User: The target is a DUF6883 domain-containing protein from Planctomycetia: MPIPHSESAVVPAEKLTDYLLNLSHPVGGPKARWFQSHGFVVESAESLKECLLGIARTSDDFAEEMTLYGAKYVGRGELECPDGARPRIVTVWIVETGTLAPRFVTAYPDEVDS

The starting design is a 94-residue minibinder: DALRAIERRLGEVIERARKRFGGKMSPRHKRMLASAAAETDSLKKAEKLLQALLAHRASIPASAPDDQKEIQKLVESAFDLVWDMEAEIARLRQ

Modelled complex:
Amino acid sequence: MPIPHSESAVVPAEKLTDYLLNLSHPVGGPKARWFQSHGFVVESAESLKECLLGIARTSDDFAEEMTLYGAKYVGRGELECPDGARPRIVTVWIVETGTLAPRFVTAYPDEVDS
Amino acid sequence: DALRAIERRLGEVIERARKRFGGKMSPRHKRMLASAAAETDSLKKAEKLLQALLAHRASIPASAPDDQKEIQKLVESAFDLVWDMEAEIARLRQ
Repeated sequence: MPIPHSESAVVPAEKLTDYLLNLSHPVGGPKARWFQSHGFVVESAESLKECLLGIARTSDDFAEEMTLYGAKYVGRGELECPDGARPRIVTVWIVETGTLAPRFVTAYPDEVDS
Repeated sequence: DALRAIERRLGEVIERARKRFGGKMSPRHKRMLASAAAETDSLKKAEKLLQALLAHRASIPASAPDDQKEIQKLVESAFDLVWDMEAEIARLRQ
């Protein structure tokens, strides 16, 4: 299913620079290595942000899970990487109870191989 | 290892919440935070922390901007911990 209100989706800048592209982050570091291996760098975090927002706006491959803290959306999309690759990734978004705009939480490579 | 690092941060966020808001929490919210601290399953612990923080955030008036800012920082950290832990558990299942 598509994610609702995708046009209002938000990617906090600190989520990219301090976590997803931070090689030294204890949890995000392996993710940062993967994203940077495809050409995403901290200095151009805006390009990764626009890719993630593009997935939120165009993908119809989201699963909704209602939680006590809101609606969680987990969906797959193609990431247009600076190195020219278009790998599939999983993106996770939260719409907190009482809000409308999806907020980016995390992303990682889609490891379902065929 | 990454899971141990997430677990360490989880403990740190719980302690920060107790220091900053422990004296301001209702008895119900204090019990929720204590339940999170006592939980042994790391993912459930993070989820209980998030629920306690969201409950307390709802009780902070809009006229208290410093408390609103500090609780929002803790809420966002708790979301990160839940999702980071879920992602790491999923990775380890491969």

How does it sit on the target?

Advisor: Mainly along helix 4. Binder F79 and W83 cover a patch including target Y69, V92, I94 and V105, while binder D80 and E86 form salt bridges with target K15 and K72, respectively. Helix 3 meets target Y69 and E96, and helix 1 rests on target loop residues P26 and V27. All structures and binding changes here are computed predictions, not laboratory measurements. Each trial mutates the template, meaning the best design so far.

User: What happens with R9->L and F79->R?

Advisor: The pair is predicted to destabilize the complex and is dropped. Binder R9 only grazes target H25, whereas F79 lies against target Y69, I94 and E96. The variant has no reliable placement; replacing an aromatic ring with a charge may be costly, but neither mutation is isolated.

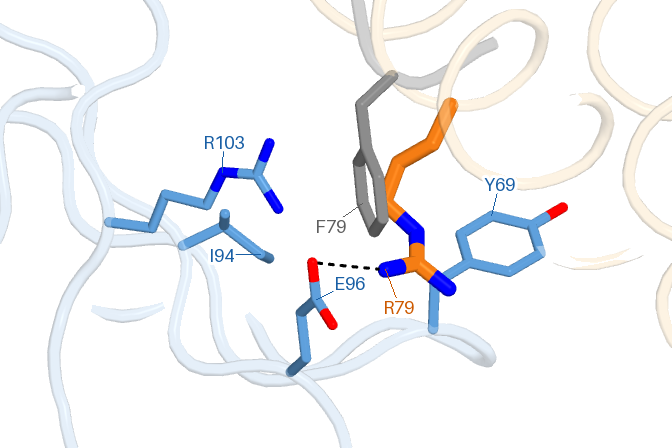
F79->R near target Y69, I94, E96 and R103, with the old side chain gray, the new one orange and target residues blue. These views use one predicted model apiece and draw its polar contacts as dashes; the text goes by what most predictions agree on, which may be fewer bonds.

User: And L54->F?

Advisor: Computed binding goes down, so L54 stays. This helix 3 leucine rests against target Y69. With phenylalanine the binding arrangement is uncertain, perhaps because the rigid ring fits the space poorly.

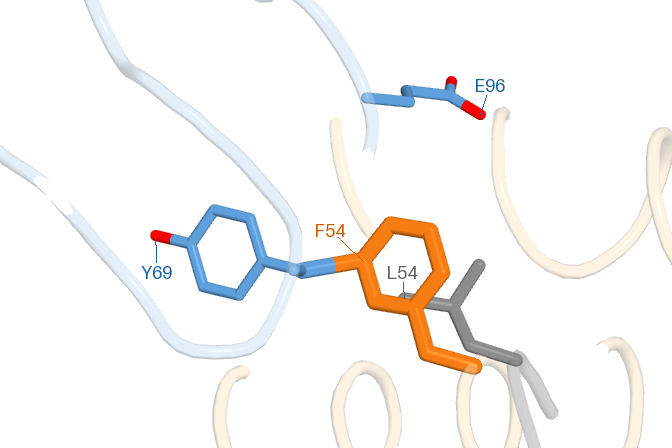
L54->F beside target Y69 and E96.

User: What about I6->M with P65->E?

Advisor: They are predicted to be neutral, leaving the template unchanged. Either side chain at binder position 6 touches target V27, and neither at 65 makes lasting contact. Binder E76 gains a salt bridge with target R103, without evident net benefit.

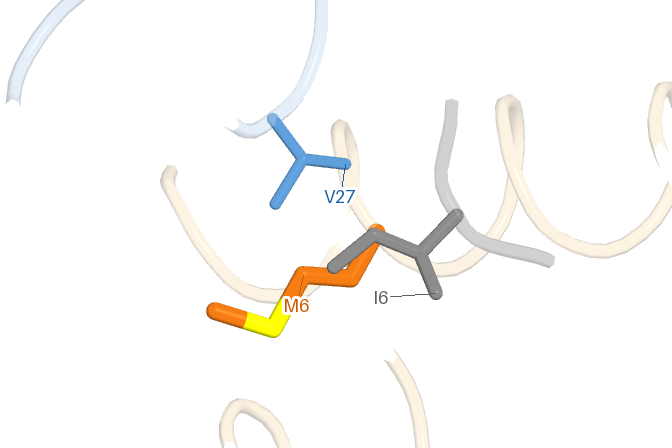
I6->M beside target V27.

User: How do L54->E and E86->R fare?

Advisor: They are expected to hurt and are not kept. Binder L54 contacts target Y69, and E86 pairs with target K72. The variant's contacts are uncertain, but a charge in a nonpolar contact and an arginine facing lysine are both plausible liabilities.

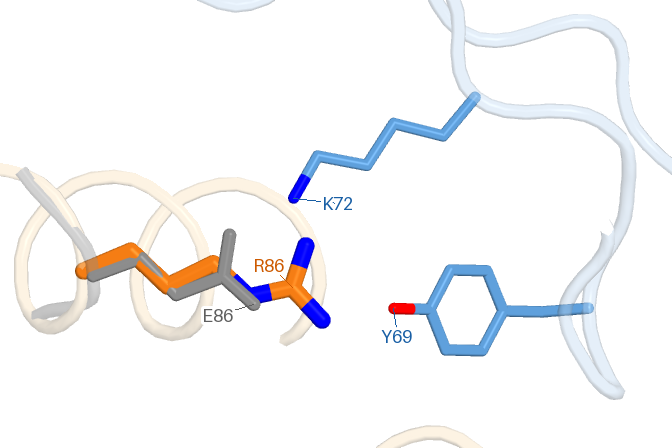
E86->R near target Y69 and K72, with the variant overlaid on the template's pose.

User: What does D80->E do?

Advisor: It is predicted to stabilize the complex greatly, and E80 enters the template. Both acids bridge from helix 4 to target K15, but glutamate also nestles against target K15 and Y19. Its extra methylene probably supplies useful reach. Elsewhere, binder E76 pairs with target R103, F79 reaches target V105, and W83 trades target Y69 for I94.

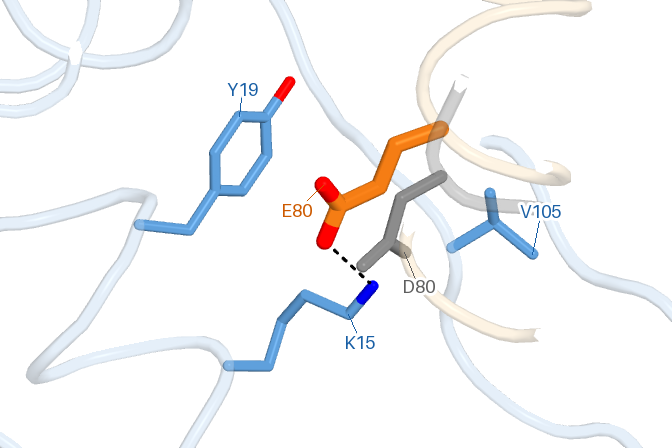
D80->E among target K15, Y19 and V105.

User: And F79->Q with D84->F?

Advisor: This is a far poorer predicted binder, so the template stands. There, binder F79 covers target Y69, I94, E96 and V105, while D84 hydrogen-bonds to target Y19 and T106 and pairs with target K31. The variant cannot be placed reliably. Making a nonpolar contact polar and a polar contact nonpolar could each contribute.

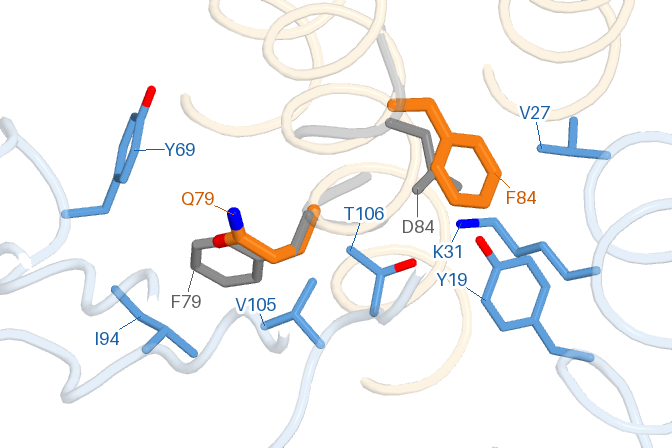
D84->F and F79->Q overlaid on the template's pose, near target Y19, K31, Y69, I94 and T106.

User: What comes of L50->M and V82->S?

Advisor: They are predicted to be deleterious and are set aside. Binder position 50 keeps its contact with target Y69, and S82 brushes target Y69 and K72 where valine has no consistent partner. The cost may be indirect: binder W83 shifts from target I94 and V105 toward V74, T106 and Y108, and binder D84 loses its hydrogen bond to target T106.

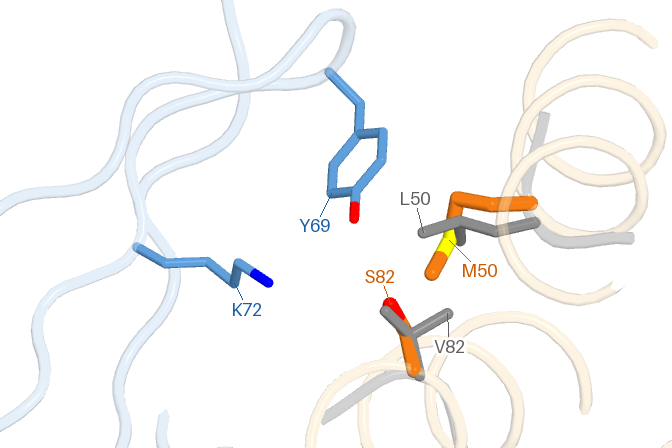
L50->M and V82->S near target Y69 and K72.

User: How about A5->G and E80->D?

Advisor: Computed binding falls sharply, and neither is kept. Binder A5 only skims target P26 and V27, while E80 engages target K15 and Y19. No dependable arrangement emerges. Reversing the earlier D80->E gain is the likely cause, though glycine may also loosen helix 1.

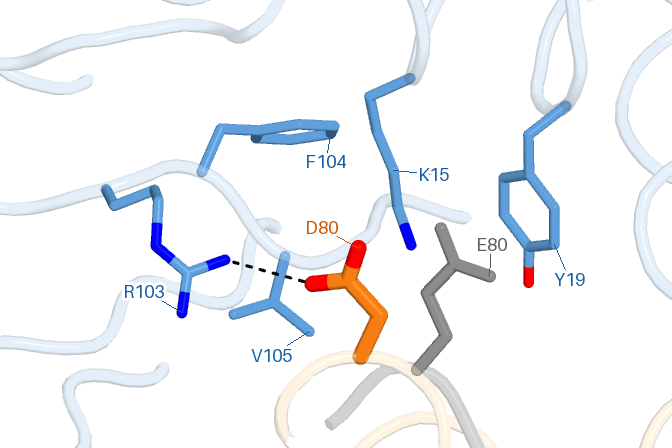
E80->D near target K15, Y19 and R103.

User: What about I6->M with E47->Q?

Advisor: Together they are expected to help, and both join the template. Binder M6 rests on target V27 as isoleucine does, and position 47 still only grazes target Y69. These contacts do not explain the gain.

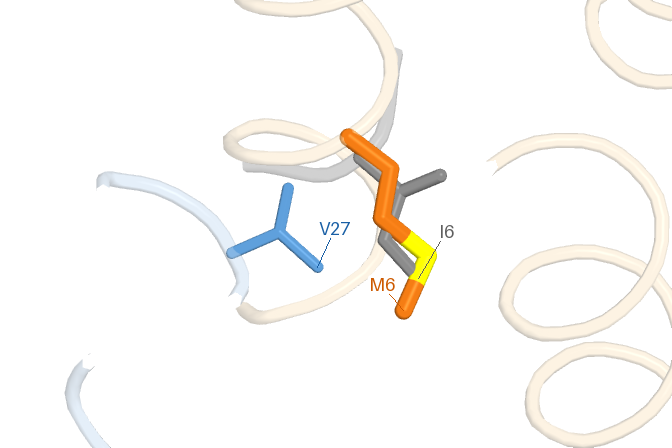
I6->M next to target V27.

User: And E76->R with W83->D?

Advisor: The pair is predicted to destabilize the complex severely and is discarded. Binder E76 bridges to target K15 and R103, and W83 lies across target K72, V92, I94 and V105. The new contacts are unresolved, but arginine would presumably face positive charges, and aspartate would put a charge on largely nonpolar strands.

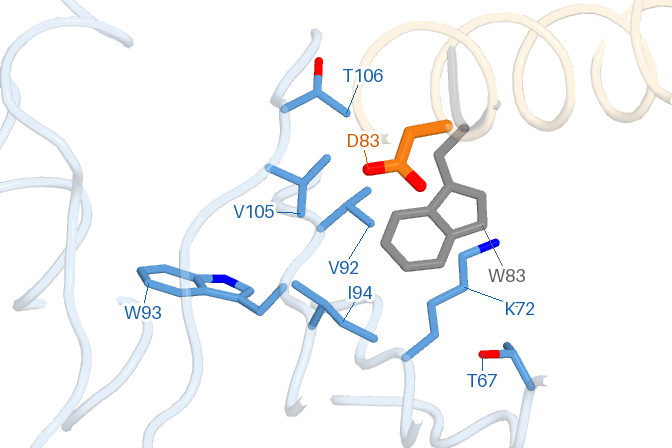
W83->D overlaid on the template's pose, near target K72, V92, I94 and V105.

User: What follows from R57->V and D84->G?

Advisor: Computed binding drops steeply, so the template holds. Valine cannot reproduce binder R57's salt bridge with target E96, and glycine has no side chain to replace D84's bonds to target Y19, K31 and T106. Either loss could matter, and the variant's position is uncertain.

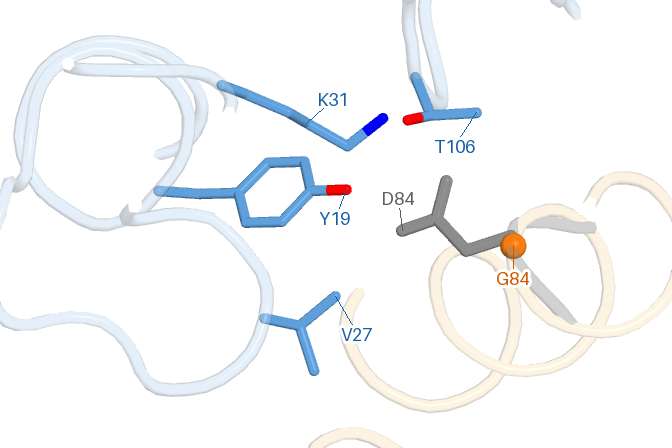
D84->G overlaid on the template's pose, near target Y19, V27, K31 and T106.

User: How do R9->Y and Q51->L fare?

Advisor: They give a better predicted binder, which becomes the template. Binder Y9 keeps arginine's packing against target H25, P26 and V27 and adds a hydrogen bond to H25. On helix 3, L51 settles against target L68 and Y69, which glutamine hardly reaches. A closer fit to either loop could account for the gain.

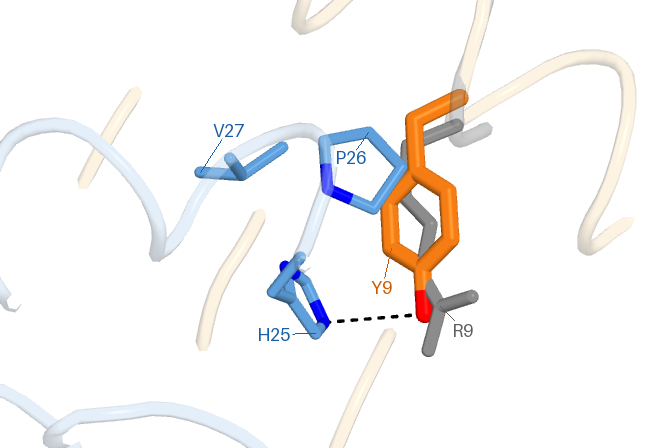
R9->Y beside target H25, P26 and V27.

User: What about V75->R and E80->V?

Advisor: They are expected to hurt badly and are rejected. Binder V80 still touches target Y19 but loses the salt bridge to target K15. Binder V75 scarcely meets target R103; arginine there pairs with target E96 but approaches R103's positive charge. Both the lost bridge and that repulsion may contribute.

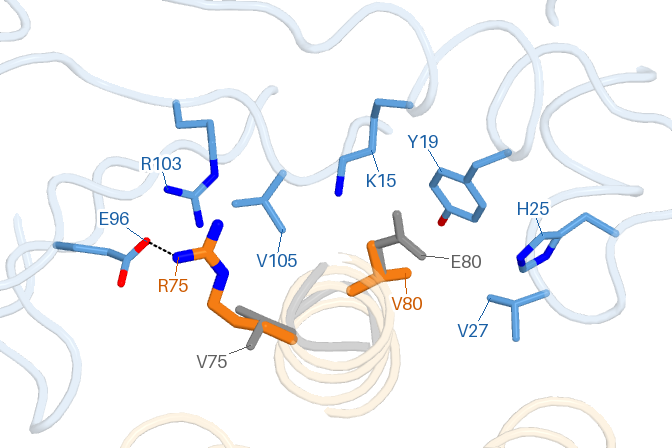
E80->V and V75->R near target K15, Y19, E96 and R103.

User: And L51->N with E76->Y?

Advisor: This trial is predicted to be strongly deleterious, so neither carries forward. Binder N51 exchanges packing on target L68 and Y69 for a hydrogen bond to Y69. Binder Y76 lies against target I94, E96, R103 and V105, with a hydrogen bond to E96 and a backbone hydrogen bond to K15, but glutamate's salt bridges to target K15 and R103 vanish. The new contacts apparently cannot replace the old.

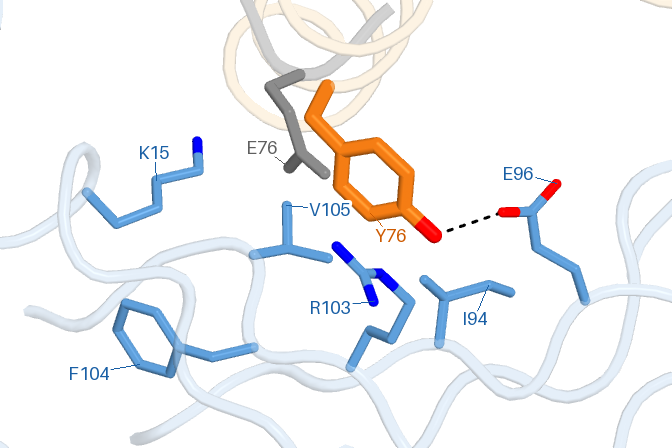
E76->Y among target K15, I94, E96, R103 and V105.

User: What do M6->Y and F79->W do?

Advisor: They make a much poorer predicted binder, and the template stays. Binder position 6 still meets target V27. Binder W79 keeps target I94 and E96 but gives up Y69 and V105 for R103, while binder D84 loses packing against target T106. The larger ring may fit poorly, although Y6 could share the blame.

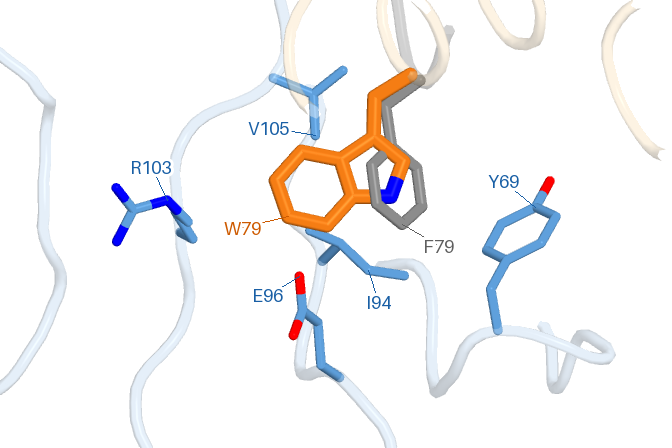
F79->W among target Y69, I94, E96, R103 and V105.

User: How about Y9->W and W83->F?

Advisor: They are predicted to be beneficial, and both are kept. Binder W9 covers target H25, P26 and V27 without tyrosine's hydrogen bond, suggesting that bond is dispensable. Binder F83 retains target K72, V92, I94 and V105 and adds Y69. The smaller ring may sit better here, but the mutations' effects cannot be separated.

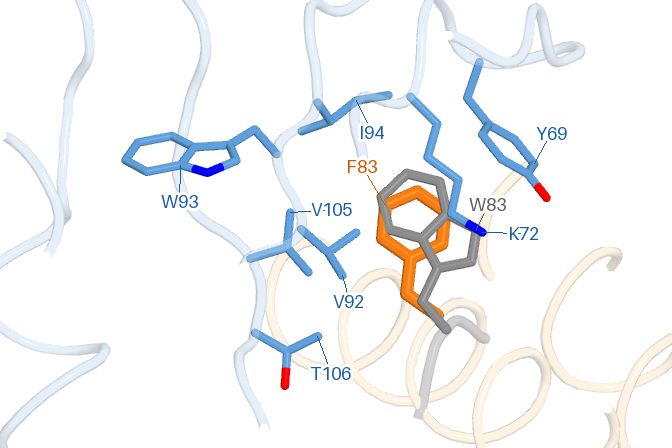
W83->F among target Y69, K72, V92, I94 and V105.

User: Which design is best overall, and what does this target want?

Advisor: The best predicted binder is: DALRAMERWLGEVIERARKRFGGKMSPRHKRMLASAAAETDSLKKAQKLLLALLAHRASIPASAPDDQKEIQKLVESAFELVFDMEAEIARLRQ

It carries I6->M, R9->W, E47->Q, Q51->L, D80->E and W83->F. Its computed binding is far better than the start's, and its interface is modelled with confidence.

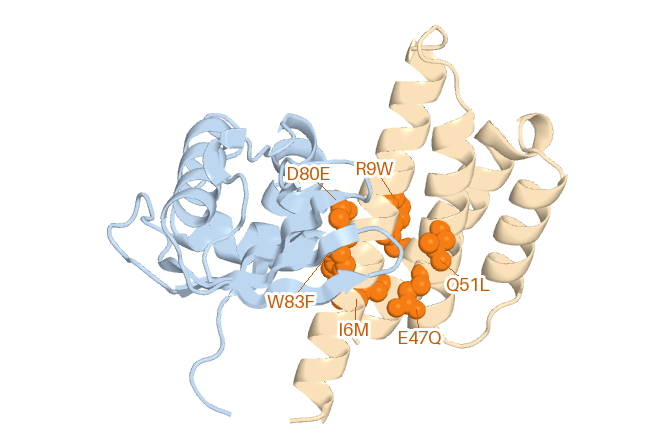
The final complex, with the target pale blue, the binder pale orange and side chains that differ from the start as orange spheres.

The predictions favor a nonpolar center on helix 4, with binder F79 and F83 covering target Y69 and the strand surface around I94 and V105. Acids flank it: binder E76 pairs with target K15 and R103, D84 with target K31, and E86 with target K72. Glutamate at binder position 80, reaching target K15 and Y19, has the clearest support, since its gain appears in isolation.

Around that center, they favor binder leucines 50, 51 and 54 against target Y69, binder R57 opposite target E96, and a nonpolar residue at 6 with an aromatic at 9 along the target's H25 to V27 loop.

They disfavor phenylalanine at binder position 54. Paired mutations also suggest avoiding polar or charged residues at 51, 54, 79 and 83, tryptophan at 79, and removal or reversal of the flanking acids' charges.